The target is an enoyl-CoA hydratase/isomerase family protein from Bacteroidota.

Target sequence: MTTYQDILFSQEAGVAKVTLNRPSVLNALSPNLIAELADVARKVSLDESIKLFVVTGAGRAWSAGVDLKALNESIEGGHFSNFEVMEMGAAFILTLQAMPQVTIAQVNGHCYTGATELMLAFDLVYAADEAQIGDTHTKWGIAPKWGMTQRLQQKIGLMKAMELSFTAQPVSGKEAERIGLVNKSVPLSDLETTVNQVVEKIKGNSAQTIAAMKNMYYFGAEHGLHRGLEYEWQADFKITDREEFLRNFEKNK

Starting binder: MIEEIVREYRRQRAELFRRNFRSTIPLLRELKELRDSGNPHTEEGQEKYEELKRELIRVLKEFSRAFEEVDREFERLLREARRR

Here is the predicted structure of the unmutated complex.
Amino acid sequence: MTTYQDILFSQEAGVAKVTLNRPSVLNALSPNLIAELADVARKVSLDESIKLFVVTGAGRAWSAGVDLKALNESIEGGHFSNFEVMEMGAAFILTLQAMPQVTIAQVNGHCYTGATELMLAFDLVYAADEAQIGDTHTKWGIAPKWGMTQRLQQKIGLMKAMELSFTAQPVSGKEAERIGLVNKSVPLSDLETTVNQVVEKIKGNSAQTIAAMKNMYYFGAEHGLHRGLEYEWQADFKITDREEFLRNFEKNK
Amino acid sequence: MIEEIVREYRRQRAELFRRNFRSTIPLLRELKELRDSGNPHTEEGQEKYEELKRELIRVLKEFSRAFEEVDREFERLLREARRR
Repeated sequence: MTTYQDILFSQEAGVAKVTLNRPSVLNALSPNLIAELADVARKVSLDESIKLFVVTGAGRAWSAGVDLKALNESIEGGHFSNFEVMEMGAAFILTLQAMPQVTIAQVNGHCYTGATELMLAFDLVYAADEAQIGDTHTKWGIAPKWGMTQRLQQKIGLMKAMELSFTAQPVSGKEAERIGLVNKSVPLSDLETTVNQVVEKIKGNSAQTIAAMKNMYYFGAEHGLHRGLEYEWQADFKITDREEFLRNFEKNK
Repeated sequence: MIEEIVREYRRQRAELFRRNFRSTIPLLRELKELRDSGNPHTEEGQEKYEELKRELIRVLKEFSRAFEEVDREFERLLREARRR
């Protein structure tokens, strides 16, 4: 098992949990933290015993976005180039969407810019009411590289997306729910319990069927209704856990 | 010196992450492309998809072993430095 320095990883009862663990800097995404996220996501994606992948932050933030100071130090030290760091983040996003597991962002607090881009790639997002979620690319003169201009508008519509990006003003967790940016917002003190309840409901269902449906949802979102229906009709996913659910159904009669 | 040991360890881990990403990113892109524009529903498409997954798993296992070796050597060097 790879020892991680900037994230905490645990796995129990089919749930992989990652905690972003640079709280003194609001979990800013250093090159090492991004590398570790991409590494753990790839490993989770290949572990058939894992049904859910949950990411939260230590302290008062989920993540403040890319750590520009750490990025510059990495470049000067000859560790990672800027392109390599952007590529690792893109690889993490690709892995989230391709993995058979359900991915959940547990947004416990502040979530900005590059971190919002990562959040947008998760299947489900639950936020604290107190969270501040935003896109500050335009404030800093940085063009996005992880899909902000594409996934944000898919979630909340074009005009609302442009307003958030052009003003660089964050929304609260409550407002994020109201505009469709997150699935649900609750007081921070209830957030972990809320996410755990969702996790247990998902665990009670066929993981293989969920993975198949996840694949078909993303295909349809990318290719449109007509092609999506054709894909769904022709799909032949192997779902071998059916007997387990049939036994559970009979037991509950 | 402990500082030099830690600096070298961080450099070695960064290099392993870099090589791992360079080896796996093309495979991840092929998987996405096959899913999005290929024929994952045909026998040929499904066979290609599973082949790419097996290759990705193989590469990740090789890097996991490389990381374990780097971590093991780091712990050994730290133990030696602390005995002084």

Every structure here is a computed model of target and binder together, and every binding outcome is predicted from those models rather than measured.

Q: What happens when the starting binder takes R35->D in helix 1 and Q46->Y/I57->Y in helix 2?

A: Predicted binding is reduced. The mutant reverses a charge and adds two aromatic rings, but neither design settles into a reliable position on the target, so contacts cannot explain the difference. The starting binder remains the current lead.

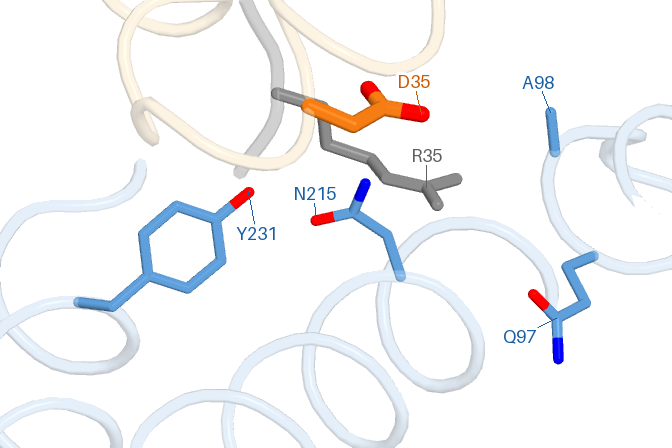
Binder change R35->D, with the old side chain in gray, the new one in orange and target residues Q97, A98, N215 and Y231 in blue. In every panel, a dashed line is a polar contact in that particular model; the discussion ignores those that don't recur across predictions.

Q: How does R18->K/K32->Y, both in helix 1, compare?

A: This mutant is expected to be a stronger binder, and it adopts a well-defined pose. Binder K18 hydrogen-bonds to the backbone of target H79 and lies against target F80 and E84, while binder Y32 rests on target A98. Lysine's slender chain may suit the loop at target H79, and tyrosine offers a broad packing surface, but their contributions cannot be separated. Both changes are carried forward.

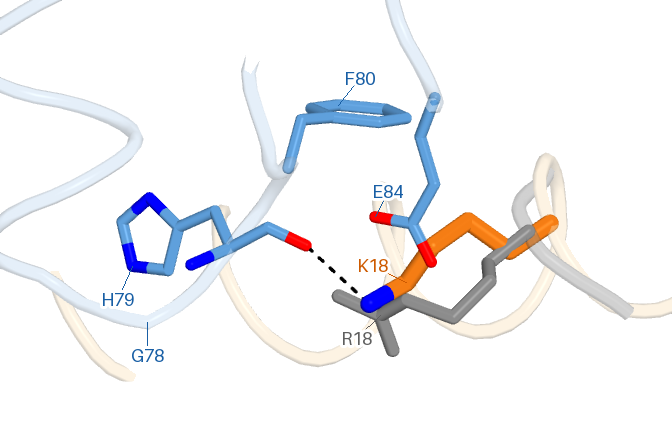
Binder change R18->K with target G78, H79, F80 and E84.

Q: What is the effect of R29->M/R35->M/L60->W?

A: Predicted binding is sharply reduced. In the current lead, helix 1 places R29 against target L94 and hydrogen-bonds through R35 to the backbone of target A98, while L60 in helix 2 meets target K43. The mutant has no dependable pose. Methionine cannot replace that hydrogen bond, and tryptophan may crowd its neighbors. The changes are dropped.

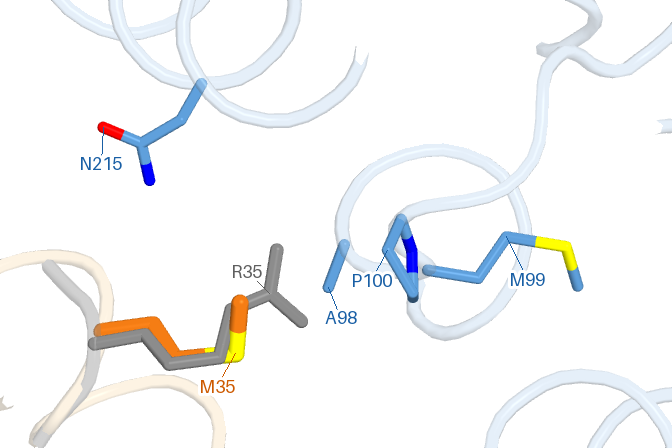
Binder change R35->M, overlaid on the earlier design's pose, with target A98, M99, P100 and N215.

Q: What does F63->V in helix 2 do on its own?

A: It is expected to give a much weaker binder and is not kept. Binder F63 has no persistent target contact in the current lead, yet with valine the docking becomes uncertain. The contacts do not explain this. Possibly the ring braces the two binder helices, or valine, a poorer helix former, unsettles helix 2.

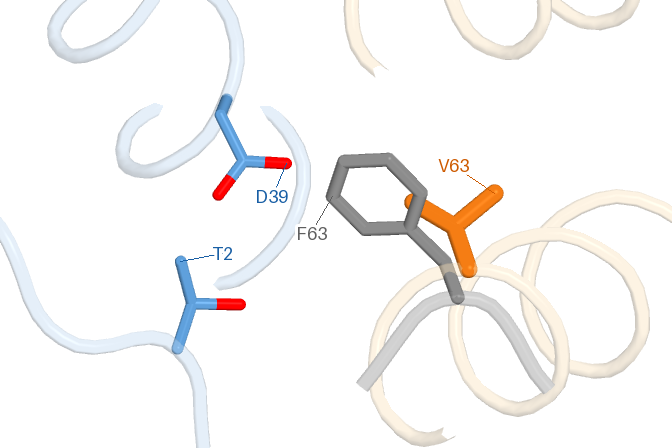
Binder change F63->V with target T2 and D39.

Q: How does the helix 1 mutant F17->I/K18->T fare?

A: Predicted binding falls steeply, so the current lead stands. Binder F17 had spanned target A35, E36, D39 and F80, and binder K18 had bonded to the backbone of target H79. The mutant cannot be placed reliably. Both replacements are shorter and branch close to the backbone, so they may fail to reach those partners.

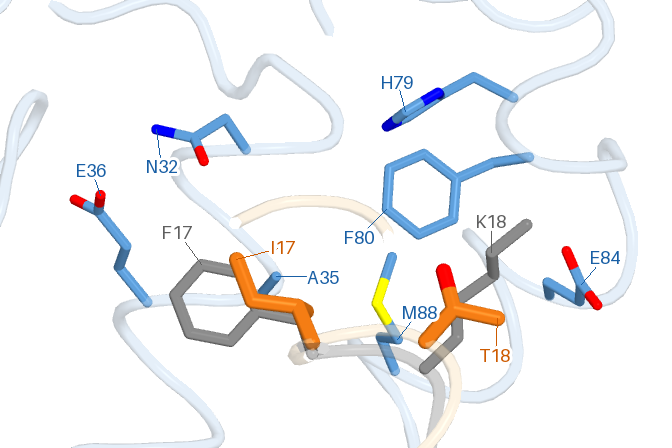
Binder changes F17->I/K18->T with target A35, E36, H79, F80 and E84.

Q: What follows from A14->L/F63->L, one change in each helix?

A: The mutant is expected to be a far weaker binder and is set aside. The small binder A14 had fitted against target H79 and F80, where leucine may be too bulky. Binder F63 also loses its ring again, so either change could account for the loss of a defined pose.

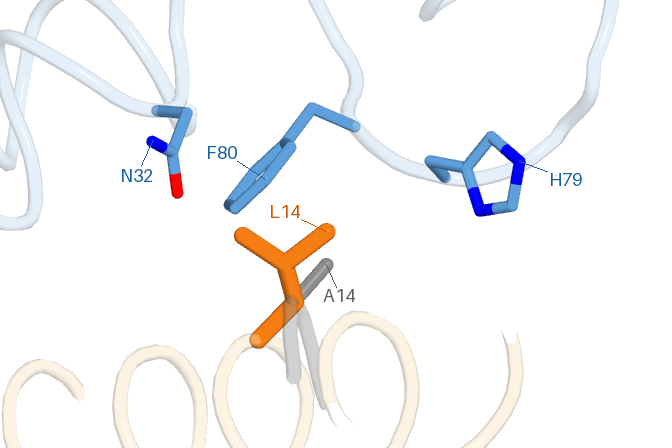
Binder change A14->L with target N32, H79 and F80.

Q: What about R13->Q/A14->P in helix 1, together with H41->T in the connecting loop?

A: Predicted binding is greatly reduced, and nothing is kept. Binder R13 had formed a salt bridge with target E36 and a hydrogen bond to the backbone of target T3. Binder H41 had bonded to the backbone of target D236 and leaned on target F237. No clear pose survives. Glutamine lacks the charge, threonine lacks the ring, and proline probably distorts the helix beside target F80.

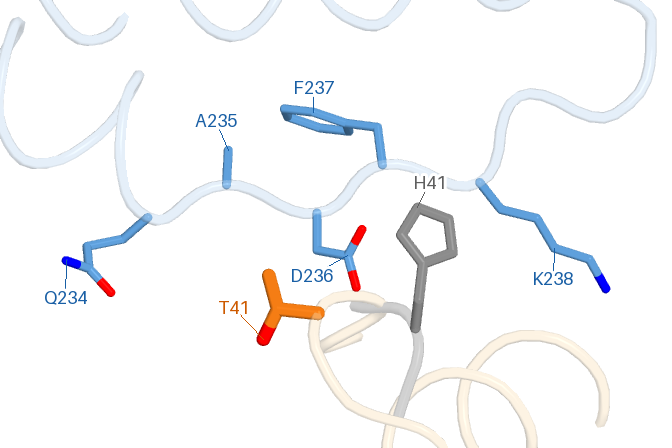
Binder change H41->T, overlaid on the earlier design's pose, with target A235, D236 and F237.

Q: Where does K18->N/N20->R/R22->N, all in helix 1, leave the design?

A: A much weaker binder is expected, and the current lead is retained. Each original residue had a polar partner on the target: K18 the backbone of H79, N20 the acidic D39, and R22 a salt bridge to E84. The mutant's placement is unresolved. The asparagines may be too short, and the new arginine may be repelled by target R42 and K43.

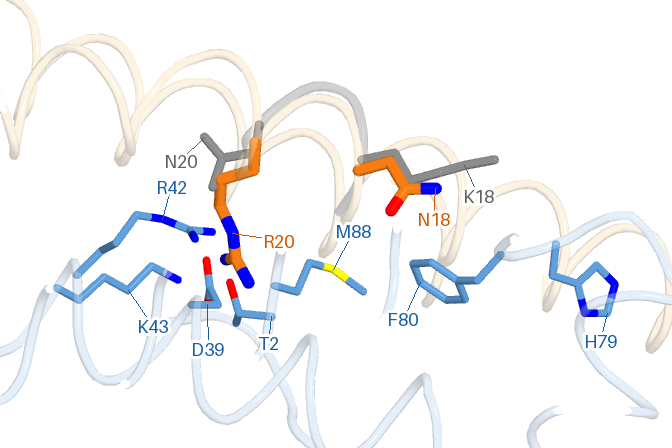
Binder changes K18->N/N20->R, overlaid on the earlier design's pose, with target D39, R42, K43, H79 and F80.

Q: How does the binder respond to F21->V/L56->W?

A: Its predicted binding drops a long way, and the mutant is discarded. F21 in helix 1 had covered target E87 and M88, and L56 in helix 2 had touched target L46. With both replaced, no trustworthy pose emerges. Valine may leave a gap at one site, while tryptophan may overfill the other.

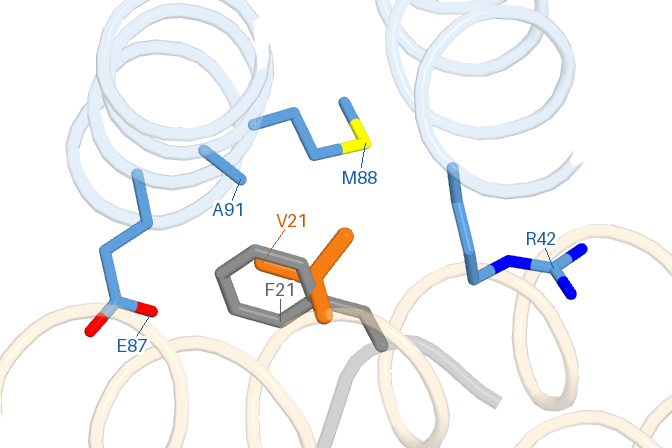
Binder change F21->V with target R42, E87, M88 and A91.

Q: What comes of Y9->H/F21->H/D36->H along helix 1?

A: Predicted binding is improved. Binder H21 keeps the packing against target E87 and M88 and adds a hydrogen bond to E87, suggesting that a polar ring suits this partly charged patch. Binder H9 only grazes target Q5, where tyrosine had made a hydrogen bond, and position 36 trades a hydrogen bond to target N215 for packing on target Q97. Binder T24 and H41 also gain contact with target R42 and Y231, respectively. No single change can take the credit, and all three enter the current lead.

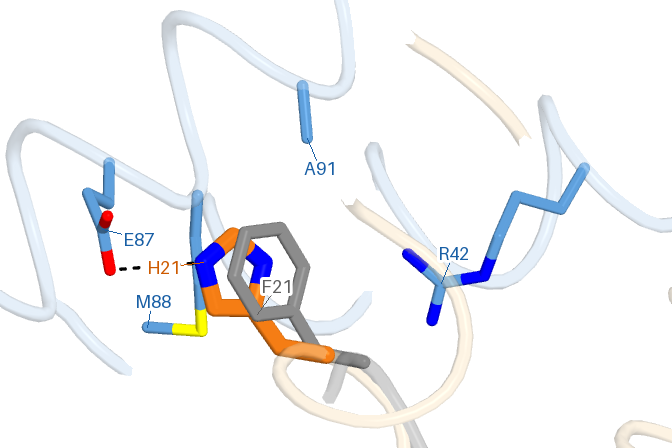
Binder change F21->H with target R42, E87, M88 and A91.

Q: What is the result of R10->M/A14->P in helix 1 with F67->Y in helix 2?

A: Predicted binding is strongly reduced, and the changes are dropped. Binder R10 had no lasting target partner, binder A14 sat against target H79 and F80, and binder F67 touched target T2. The mutant docks in no definite way. Proline, which interrupts a helix's backbone hydrogen bonds, is a plausible cause, though it is not tested alone.

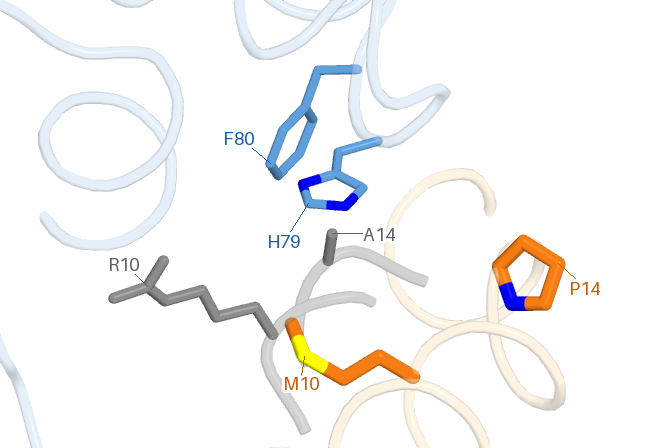
Binder changes R10->M/A14->P, overlaid on the earlier design's pose, with target H79 and F80.

Q: What does L28->I in helix 1 do?

A: It is expected to make a stronger binder. Leucine had packed against target R42, whereas isoleucine keeps that contact and also reaches target L94. The two are equal in size and both nonpolar, so the gain probably comes from shape, with the shifted branch fitting better between these residues. I28 is carried forward.

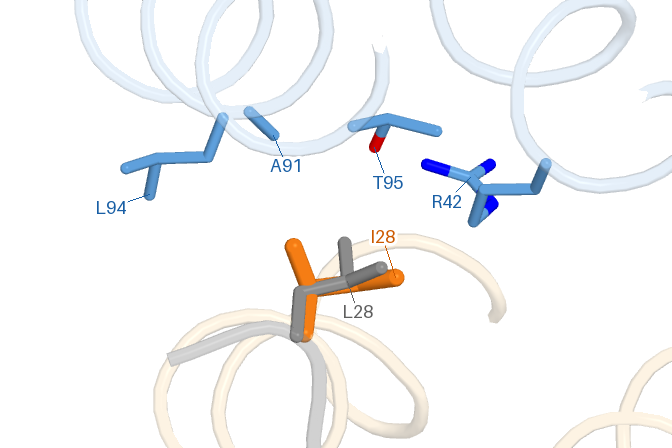
Binder change L28->I with target R42, A91, L94 and T95.

Q: How does H21->K/R29->M in helix 1 compare with the current lead?

A: Predicted binding is far lower, so neither change stays. Both original residues engage target E87, H21 through a hydrogen bond and R29 now through a salt bridge. The mutant lacks a convincing pose. Lysine could in principle pair with glutamate, but it has no ring to lay against target M88, and methionine removes the charge at binder position 29.

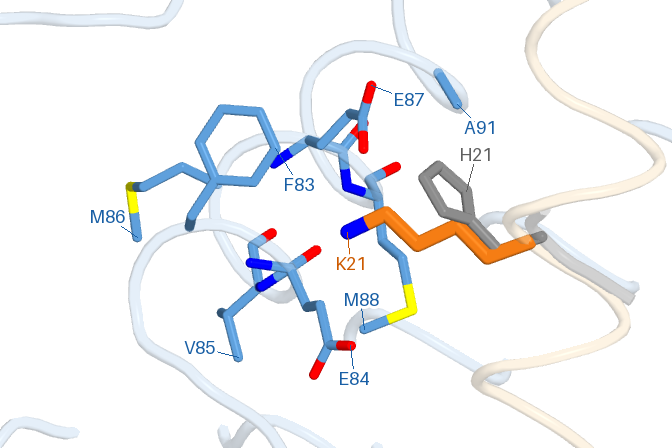
Binder change H21->K, overlaid on the earlier design's pose, with target E84, E87, M88 and A91.

Q: What happens with R29->G/H36->F in helix 1 and F63->Y in helix 2?

A: The mutant is expected to be a weaker binder and is not adopted. Binder H36 rests on target E222 in the current lead. F36 instead packs against target Q97, A98 and Y218, with a backbone hydrogen bond to target H223. However, binder G29 loses the salt bridge to target E87, and binder Y63 loses a faint touch on target D39. The missing bridge and glycine's flexibility may outweigh the new packing.

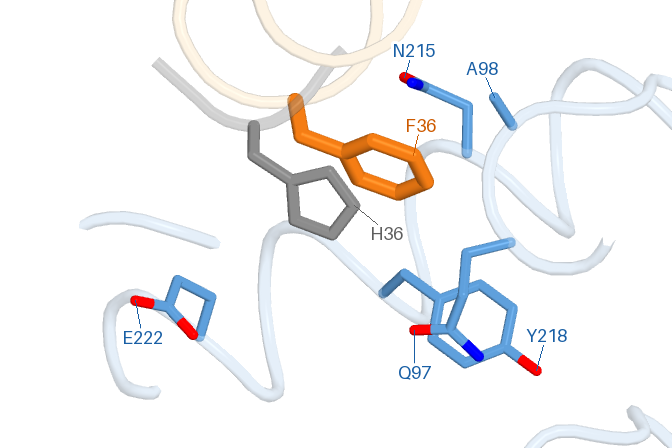
Binder change H36->F with target Q97, A98, N215, Y218 and E222.

Q: What is the effect of F17->T alone in helix 1?

A: Predicted binding is greatly reduced. Threonine still meets target F80 but gives up the ring's contacts with target A35, E36 and D39. One turn away, binder R13 also loses its hold on target T3, Q5 and E36. The large ring therefore seems both to fill this patch and to keep its neighbor in position. F17 stays.

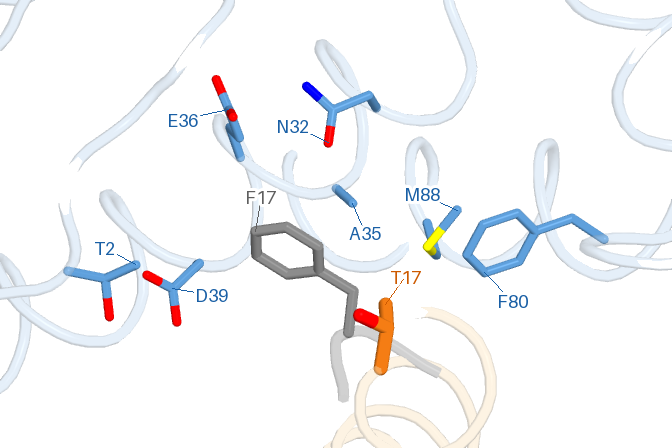
Binder change F17->T with target A35, E36, D39 and F80.

Q: How does R35->W in helix 1 fare with Q46->K/L60->Q in helix 2?

A: Predicted binding improves. Binder W35 gives up arginine's hydrogen bond to the backbone of target A98, but packs against target A98 and N215 and makes a backbone hydrogen bond with the latter. Binder L60 had only lain against target R42 and K43, whereas Q60 hydrogen-bonds to target D39 and R42. An amide both donates and accepts hydrogen bonds, which may suit these opposite charges.

There are costs too. Binder K46 merely brushes target D236, whose backbone glutamine had bonded. Binder N20 loses its bond to target D39, and binder K53 its packing on target L46 and E48. The gain belongs to the three changes together, and all join the current lead.

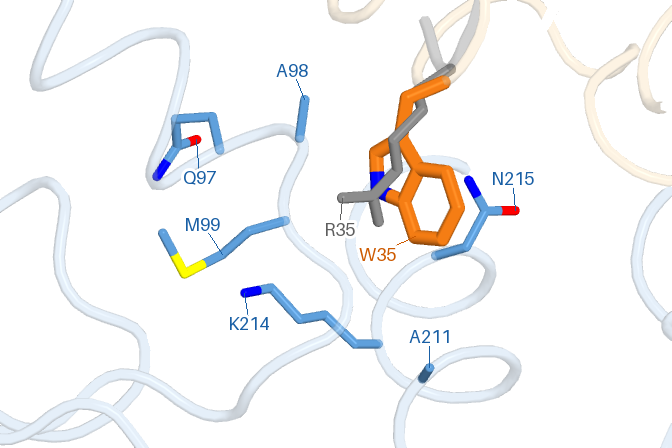
Binder change R35->W with target Q97, A98, A211 and N215.

Q: What follows from D71->H in helix 2?

A: Predicted binding is essentially unchanged. Histidine sits more fully against target T3, which aspartate had only skimmed. Binder A14 gains contact with target H79 and binder K46 forms a salt bridge with target D236, but binder H41 loses its bond to that residue's backbone. These shifts may cancel out, and the current lead keeps D71.

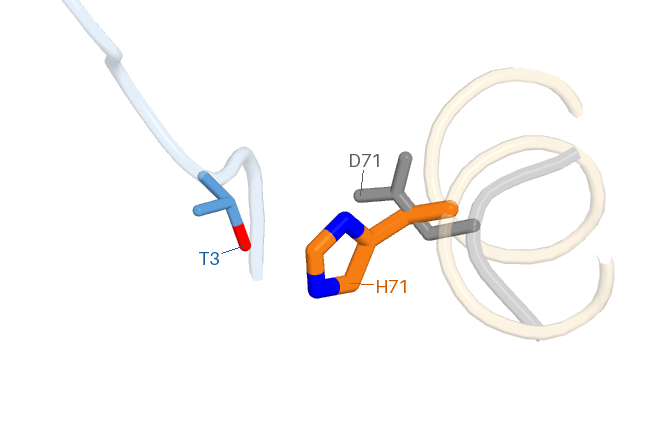
Binder change D71->H with target T3.

Q: What does I28->K in helix 1 do?

A: This mutant is expected to be a much weaker binder. Lysine leaves isoleucine's place between target R42 and L94 and lies against target T95 instead. Binder Y32 gains contact with target A98, while binder K18 stops packing on target H79. A positive charge is probably unwelcome between an arginine and a leucine. I28 is retained.

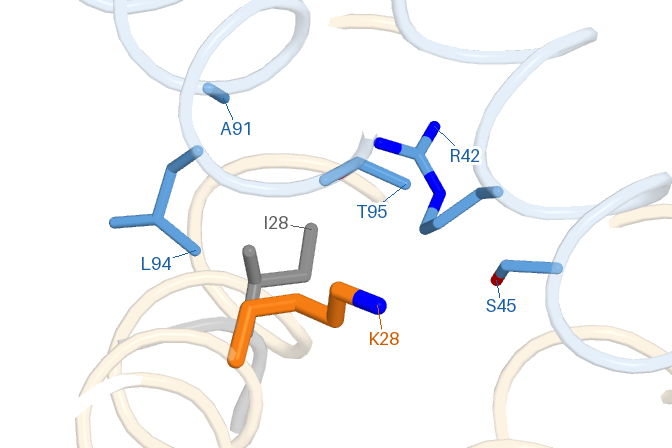
Binder change I28->K with target R42, A91, L94 and T95.

The best design overall carries Y9->H/R18->K/F21->H/L28->I/K32->Y/R35->W/D36->H/Q46->K/L60->Q. It is expected to be a far stronger binder than the starting design, and its interface is modeled with confidence.

Final binder: MIEEIVREHRRQRAELFKRNHRSTIPLIRELYELWHSGNPHTEEGKEKYEELKRELIRVQKEFSRAFEEVDREFERLLREARRR

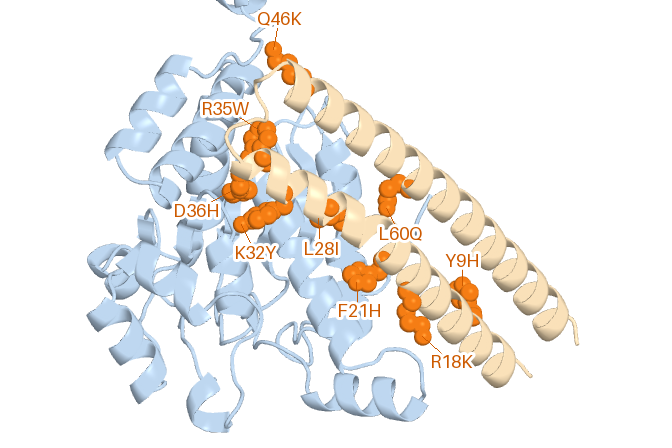
The whole final complex, with the target in pale blue, the binder in pale orange and side chains that differ from the start as orange spheres.

The predictions favor an interface carried mainly by binder helix 1. The clearest evidence, from single changes, supports a large aromatic ring at position 17 against target A35, E36, D39 and F80, and a branched nonpolar isoleucine at 28 between target R42 and L94. They also favor phenylalanine over valine at 63 in helix 2, although its contacts do not reveal why.

Combined changes and modeled contacts suggest the rest. The target's acidic residues are met by positive side chains, with binder R13, R22 and R29 pairing with target E36, E84 and E87, respectively. A small residue at binder position 14 and lysine at 18 fit the target's H79 and F80 loop, and a ring able to hydrogen-bond at 21 suits target E87 and M88. Farther along, the rings of binder Y32, W35 and H36 cover the target surface around Q97, A98, N215 and Y218, and binder H41 holds the loop at target D236 and F237. Helix 2 adds nonpolar L56 and I57 against target L46, and an amide at 60 for target D39 and R42.

On the binder, the predictions argue against shrinking the rings at 17 and 63 or placing a positive charge at 28. Less directly, they disfavor proline or bulk at 14, short side chains at 18, losing the ring at 21, and removing the arginines that face the target's glutamates.